The target was the molybdopterin synthase catalytic subunit from Fulvivirga.

Target sequence: MIKITELPLSPEDVMSTVYDNDAGAVNVYVGTAKVYNQDKKVVRLEYEVDIDQAIEVIEKIIEEMKDKWPVHHVTIHHRSGVLTLGEVEVVIAVSAIEAKESFAACEYAVEALRKADVIKKNEIYAEGEELHK

Starting minibinder sequence: GSSKRPRDVIAFRFGDDEAKAREAKAVVSADPRFSGVRFEVRKKKSTGKWLLIAASDQDQSEAMKSKRAIIKAL

The two are predicted to dock like this:
Amino acid sequence: MIKITELPLSPEDVMSTVYDNDAGAVNVYVGTAKVYNQDKKVVRLEYEVDIDQAIEVIEKIIEEMKDKWPVHHVTIHHRSGVLTLGEVEVVIAVSAIEAKESFAACEYAVEALRKADVIKKNEIYAEGEELHK
Amino acid sequence: GSSKRPRDVIAFRFGDDEAKAREAKAVVSADPRFSGVRFEVRKKKSTGKWLLIAASDQDQSEAMKSKRAIIKAL
């Protein structure tokens, strides 16, 4: 399953979607928003998302994972819109018969999402407090 | 313009099974629990795979459990 949402992500909910009686392993990646970029304090993030393009790219990544490893279920949830620091940006969950395949497929998905650059991040920095004086 | 981008979009994956995707759409579209959700069956051009897209301006987390259970029972 794929989800693109302006609402907060739940790693627990994502993990629950990949359970299978035949799965011996589940692997979950949780990506969180960074606090600083090059010594500048980031106060919020804004994600520009073409939802159809993001779903297209993520579906392709999942099909690649299933072609490469005997995984059972893959779920990827990604944030769009506005995030504050420390919020969860992305959750990837993979279930498989063996732990080895769940690790390998999960790592592939993390790297593939990073390389695809499907969501454009805009960082909003702290401004001076001109209105406080 | 005036059109509003959906706040919450879920895609359920059906692989090559167009018929099951369309059956799932018919079942969930008729369910009054999902009256605020827009459902669409799409074939993804890059993979040729079938998806059921569920788009809403509201949180679908509880409805996701019900939709997933319905789809799994098909």

All structures and binding outcomes here were predicted, and none was checked by experiment.

## Mutant 1: D59->P

The mutation D59->P, in a loop of the starting binder, sent computed binding sharply down. Proline lay against target L7, as aspartate had, but the backbone hydrogen bonds from binder R7 to target T5 and from binder K45 to target E56 disappeared. The rigid ring may have changed how the binder sat. The starting design remained the reference for comparison.

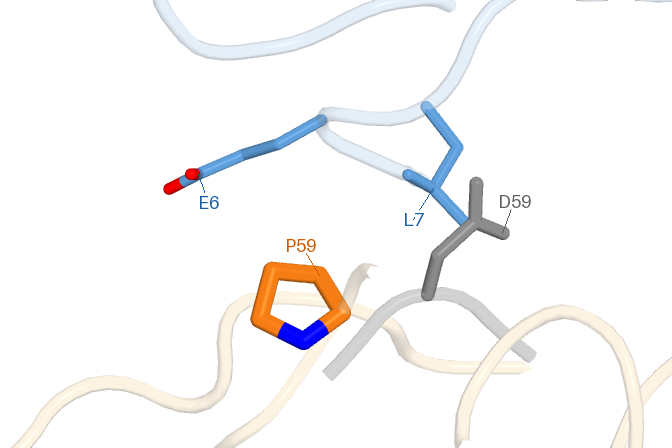
D59->P near target E6 and L7, with the old side chain in gray, the new one in orange and target residues in blue. In every panel, a dashed line is a polar contact in that particular model; some don't hold up in repeat predictions, and the text doesn't count them.

## Mutant 2: R13->Y

Predicted affinity was far lower with R13->Y, in the binder's first strand. Arginine had rested against target E59, I62 and K66 and formed salt bridges with E59 and E63, despite the like charge of K66. The mutant could not be placed reliably, perhaps because a bulky, neutral ring suited this acidic patch poorly.

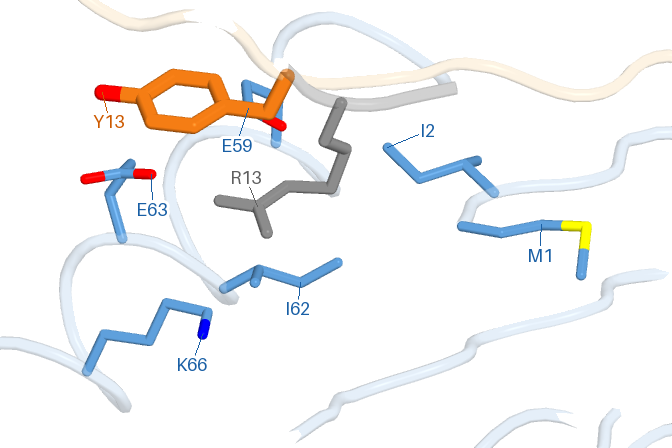
R13->Y laid onto the reference pose, near target E59, I62, E63 and K66.

## Mutant 3: R13->S

R13->S was predicted to be harmful. Serine only grazed target E59, and both salt bridges were gone. Among other shifts, binder K65 paired with target D13, while binder M64 left target M1. Serine probably lacked the reach and charge needed at this position.

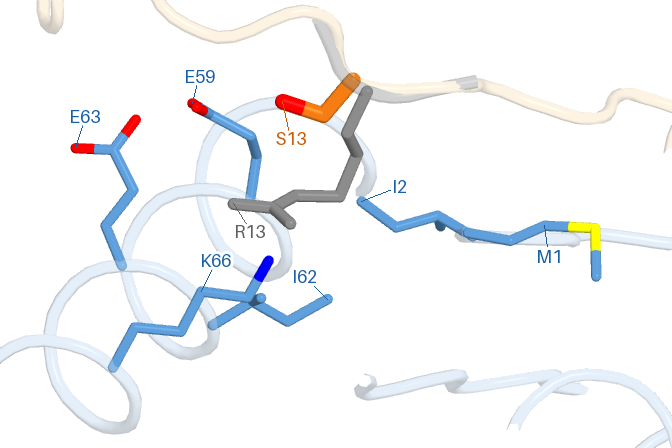
R13->S with target E59, I62, E63 and K66.

## Mutant 4: K44->R

K44->R, in the second strand, left computed binding about the same. Lysine had touched target I55, E56 and E59, with a salt bridge to E56, whereas arginine merely leaned on E56. The backbones of binder K45 and S46 also lost hydrogen bonds to that glutamate. The salt bridge appeared dispensable, and the reference stayed as it was.

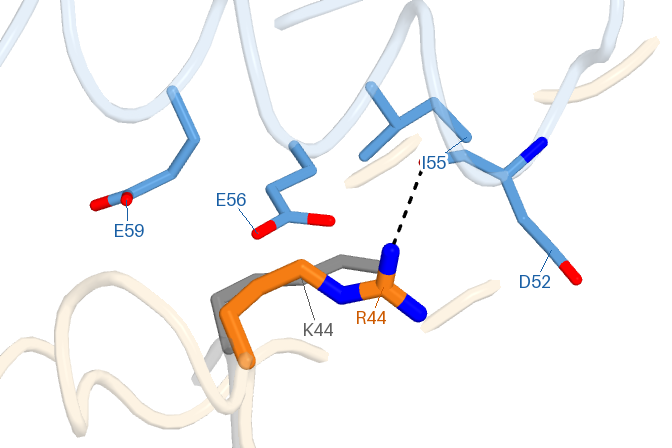
K44->R beside target D52, I55, E56 and E59.

## Mutant 5: A11->G

In the first strand, A11->G was predicted to be harmless, but brought no gain and was not kept. Alanine and glycine made the same backbone hydrogen bond with target I2. Strands pair through their main chains, which may explain why the methyl group was not missed.

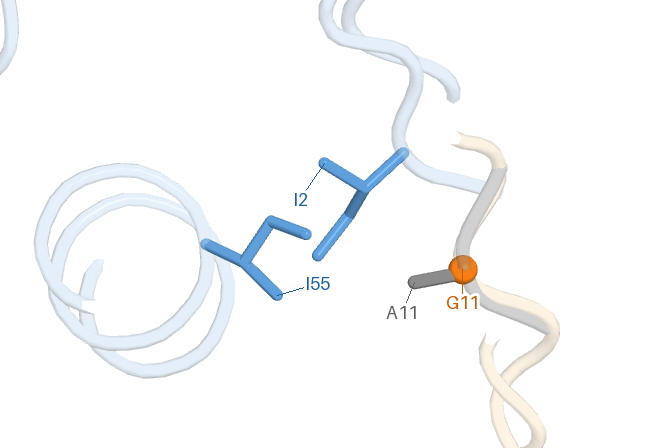
A11->G near target I2 and I55.

## Mutant 6: D31->N, K44->S, Q58->E

With D31->N, K44->S and Q58->E together, computed binding went up. S44 replaced lysine's packing and salt bridge with a hydrogen bond to target E56, and nearby binder S46 gained a bond to the backbone of E56. Binder A11 and R13 also settled against target I2.

In the binder's loops, position 31 had no lasting target contact before or after, and position 58 lost a faint one with target L7. A smaller residue at 44 may have let the binder fit the target helix more closely, but no mutation was tested alone. This mutant became the reference.

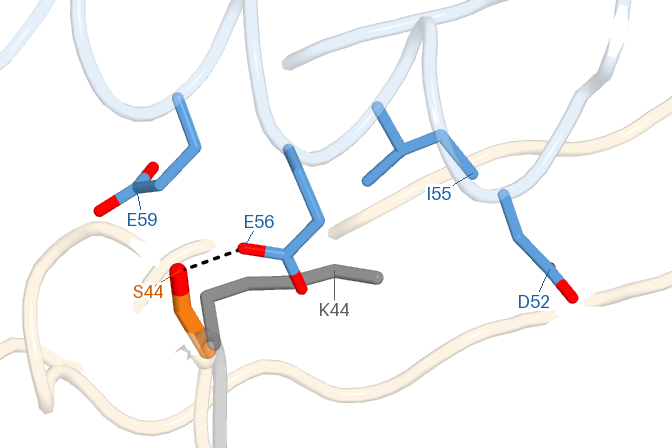
K44->S beside target D52, I55, E56 and E59.

## Mutant 7: R68->M

Predicted affinity was higher after R68->M, in the second helix. Arginine had touched target T17 in the starting design but had no stable partner in the reference. Methionine packed against target M1. Along the same binder helix, S61 gained a hydrogen bond to target K3, M64 met target H77, and K65 formed a salt bridge with target D13. A flexible, nonpolar side chain plausibly helped seat this helix. The mutation was carried into the new reference.

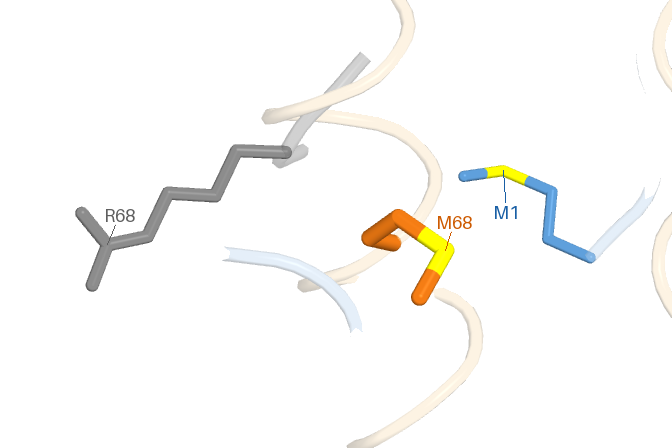
R68->M next to target M1, with the old binder laid onto the new pose.

## Mutant 8: S35->K

The loop mutation S35->K made no appreciable difference to predicted affinity. Neither residue engaged the target consistently, so the added charge presumably had nothing to act on. It was not retained.

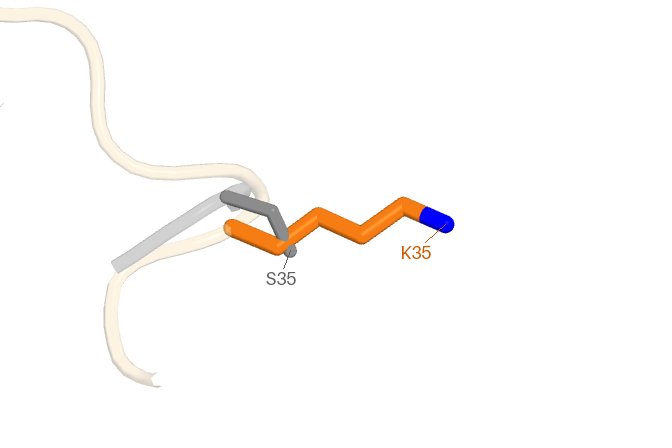
S35->K, with no target residue close enough to be drawn.

## Mutant 9: R13->S, R42->K, E58->K

Combining R13->S, R42->K and E58->K drove computed binding far down. S13 gave up arginine's packing on target I2 and I62 and its salt bridges to E59 and E63. In the second strand, K42 preserved the salt bridge to target D52, while loop residue 58 still just brushed target L7. The contacts pointed to position 13, although the other mutations could have contributed.

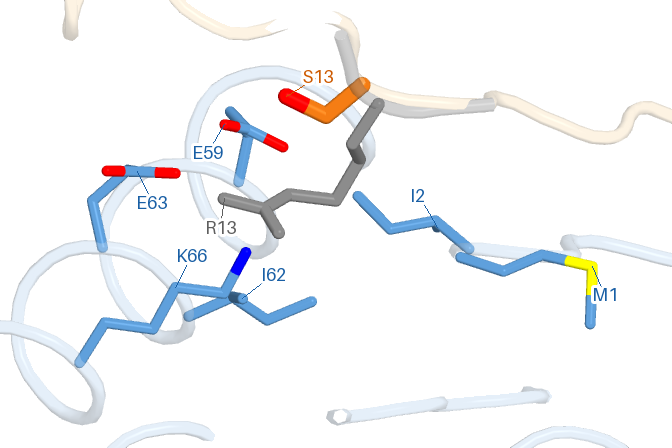
R13->S near target I2, E59, I62 and E63.

## Mutant 10: K49->Q

K49->Q, in the third strand, lowered predicted affinity. Lysine had lain against target E63, while glutamine hydrogen-bonded to it and touched target E59. Farther away, binder D8 and D59 lost contact with target L7, and binder M64 with target M1. The new bond apparently did not offset these losses or the removal of a positive charge beside an acidic surface.

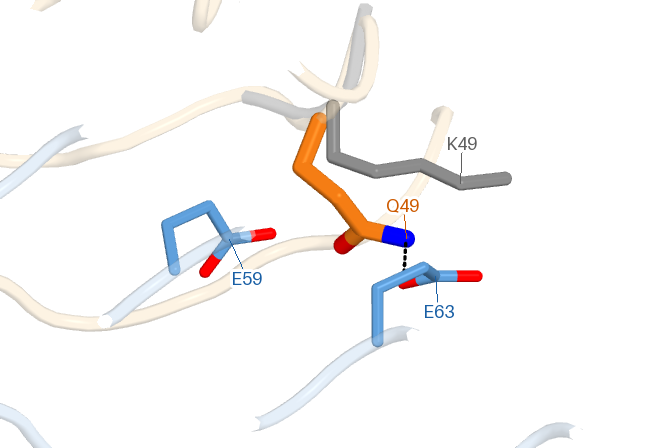
K49->Q with target E59 and E63.

## Mutant 11: R13->T

R13->T was predicted to be very harmful. Threonine made only glancing contact with target E59 and K66, losing both salt bridges and the packing on target I2 and I62. Binder S44 gained a hydrogen bond to target E59, seemingly a poor substitute for a long, charged side chain.

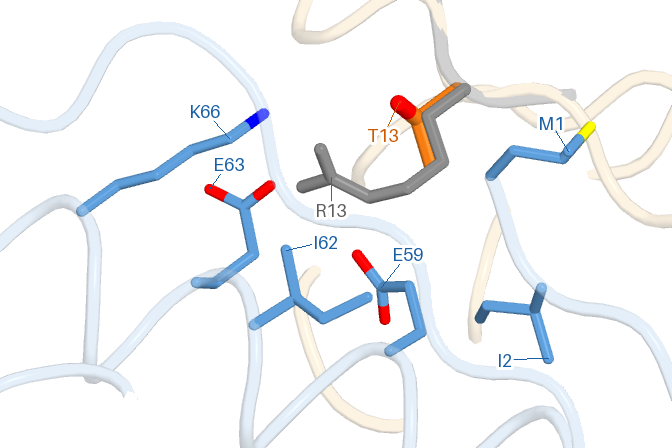
R13->T near target I2, E59, I62, E63 and K66.

## Mutant 12: A11->L, L51->K, E58->G

Computed binding fell steeply for A11->L, L51->K and E58->G, and no dependable pose emerged. In the reference, binder A11 had paired with the backbone of target I2, third-strand L51 had skimmed target I55 and E59, and binder E58 had grazed target L7. Leucine may have crowded the paired strands, or lysine may have put a charge in nonpolar surroundings, but these effects could not be separated.

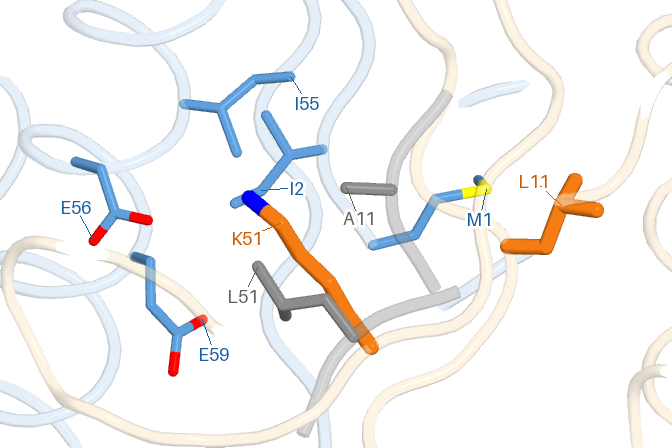
A11->L and L51->K laid onto the reference pose, near target I2, I55 and E59.

## Mutant 13: R13->S

Applied alone to the current reference, R13->S gave much lower predicted affinity. Serine hardly reached target E59 and E63, and arginine's salt bridges and packing vanished. Binder D8 also lost its contacts with target K3 and L7, and binder M64 left target M1. This mutation could therefore have accounted for a large drop in mutant 9 by itself.

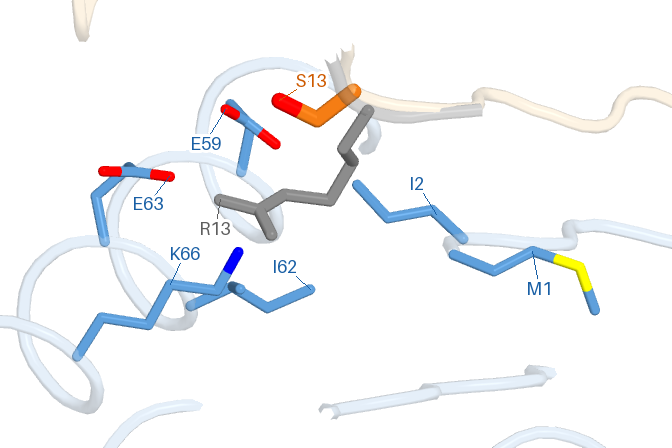
R13->S with target M1, I2, E59, I62 and E63.

## Mutant 14: D8->W, R13->K, D59->I

The combination of D8->W, R13->K and D59->I was predicted to be strongly harmful. In the first strand, D8 had made a salt bridge to target K3, a hydrogen bond to T5 and a contact with L7, whereas tryptophan only rested on T5. Binder K13 kept both salt bridges and the contact with target I62 but lost target I2. Binder I59 still touched target L7.

Hydrogen bonds from binder R7 to target T5 and binder S61 to target K3 also went. Disruption of this polar network was a plausible cause, so the result did not establish whether lysine alone could serve at 13.

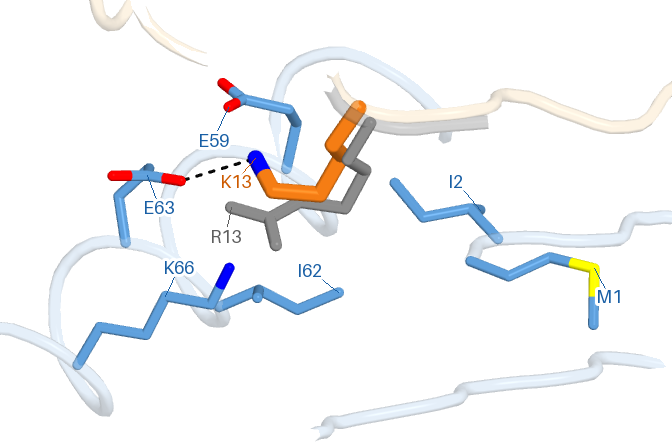
R13->K near target I2, E59, I62 and E63.

## Mutant 15: I10->V, I53->L, M64->R

Computed binding went down with I10->V, I53->L and M64->R. The two conservative strand mutations kept their partners: target M1 and K3 for V10, and target I55 for L53. In the second helix, R64 lost methionine's packing on target M1 and H77 and scarcely reached L7. Binder D8 also lost its salt bridge to target K3. Replacing a nonpolar contact with a charge at 64 seemed the likeliest cause, though it was not isolated.

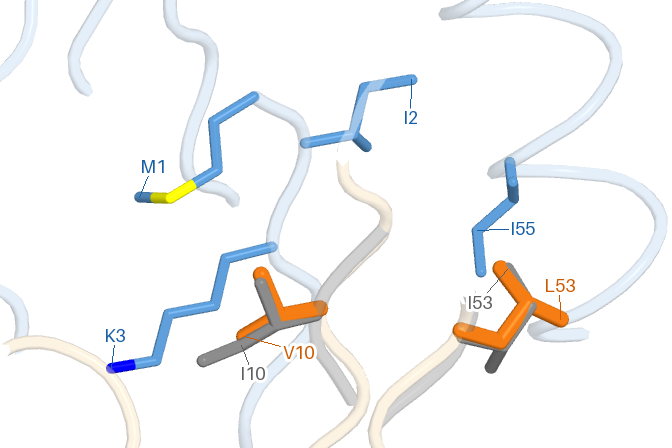
I10->V and I53->L with target M1, I2, K3 and I55.

## Mutant 16: A11->I, L51->A, I53->T

The mutant carrying A11->I, L51->A and I53->T had far lower predicted affinity, and its placement on the target was uncertain. Previously, binder A11 had bonded to the backbone of target I2, while binder I53 and, marginally, L51 had met target I55. As in mutant 12, a larger residue at 11 came with the loss of L51, so crowding and weakened nonpolar packing were both possible explanations.

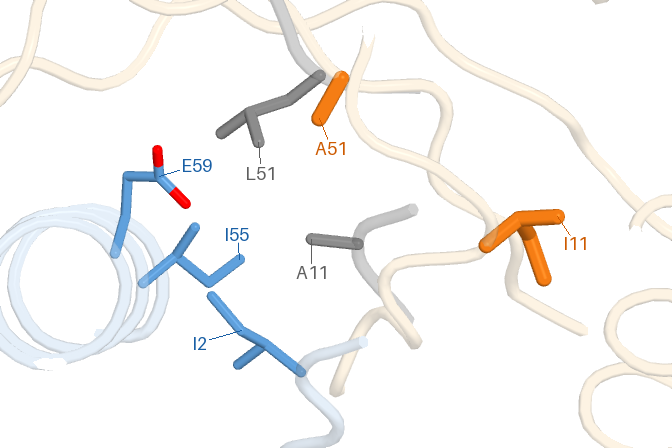
A11->I and L51->A laid onto the reference pose, near target I2, I55 and E59.

## Mutant 17: R7->Q, R13->L, M64->N

A large fall in computed binding followed R7->Q, R13->L and M64->N. In the first strand, Q7 touched target I51 but lost arginine's hydrogen bonds to target T5 and E6 and its salt bridge with E6. N64 lost the packing on target M1 and H77. L13 still lay against target I2 and I62, without salt bridges. This suggested that packing alone was insufficient at 13, although all three mutations removed contacts.

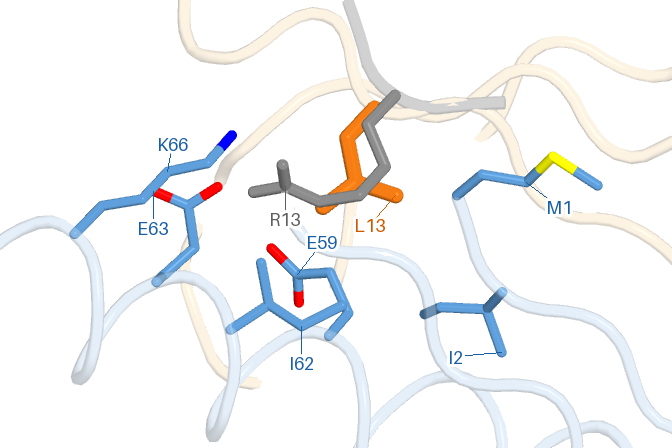
R13->L near target I2, E59, I62 and E63.

## Mutant 18: R13->T, L51->V, I53->F

Together, R13->T, L51->V and I53->F were predicted to be highly harmful. T13 touched target E59 but formed no salt bridges, V51 stayed at the edge of contact, and F53 lay on target I55 as isoleucine had. Because R13->T alone had already caused a large drop, little could be inferred about the two third-strand mutations.

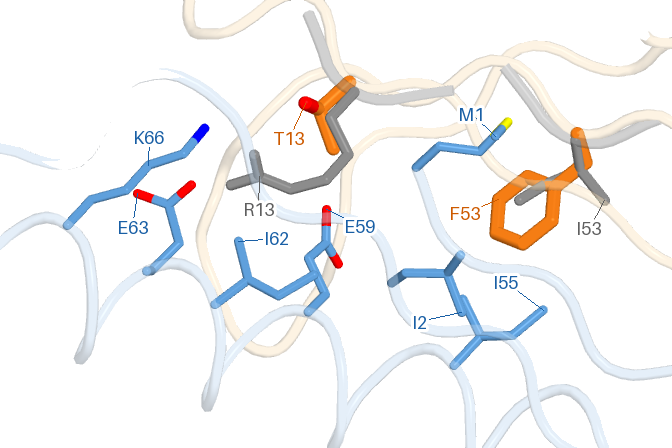
R13->T and I53->F with target I2, I55, E59, I62 and E63.

## The final design

Mutant 7 was the best design overall. It carried D31->N, K44->S, Q58->E and R68->M, and its predicted affinity was far higher than that of the start.

Final sequence: GSSKRPRDVIAFRFGDDEAKAREAKAVVSANPRFSGVRFEVRKSKSTGKWLLIAASDEDQSEAMKSKMAIIKAL

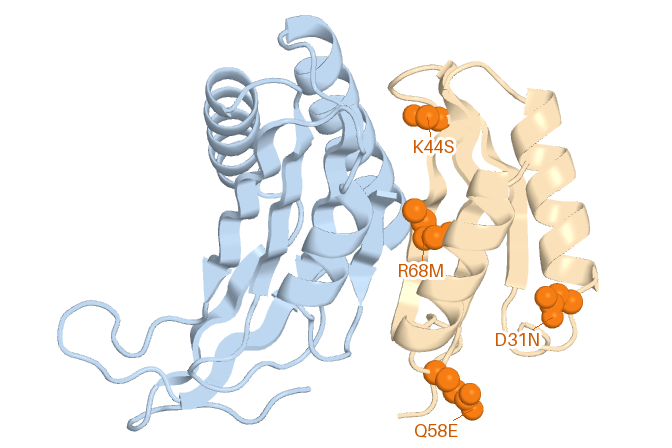
The whole final complex, with the target in pale blue, the binder in pale orange and side chains that differ from the start as orange spheres.

## What the predictions favored

The confidently modelled interface paired the binder's first strand with the target, through backbone bonds from binder R7, V9 and A11 to target E6, I4 and I2. Alanine or glycine served at binder position 11, while larger residues appeared only in combinations that fared badly. Binder D8 added a salt bridge to target K3 and a hydrogen bond to T5.

The clearest preference was for arginine at binder position 13, long enough to pack on target I2 and I62 and charged to pair with E59 and E63. Along the same acidic helix, the predictions favored lysine over glutamine at binder position 49, and a small hydrogen-bonding serine at 44 was part of an improvement. Binder I53 supplied a nonpolar contact with target I55.

Around target M1, the predictions favored nonpolar side chains: binder I10, F12, M64 and M68, with M68 supported by a single mutation. They argued against short or neutral residues at 13 and proline at 59. Less certainly, they disfavored bulk at 8 or 11 and polar or charged residues at 64.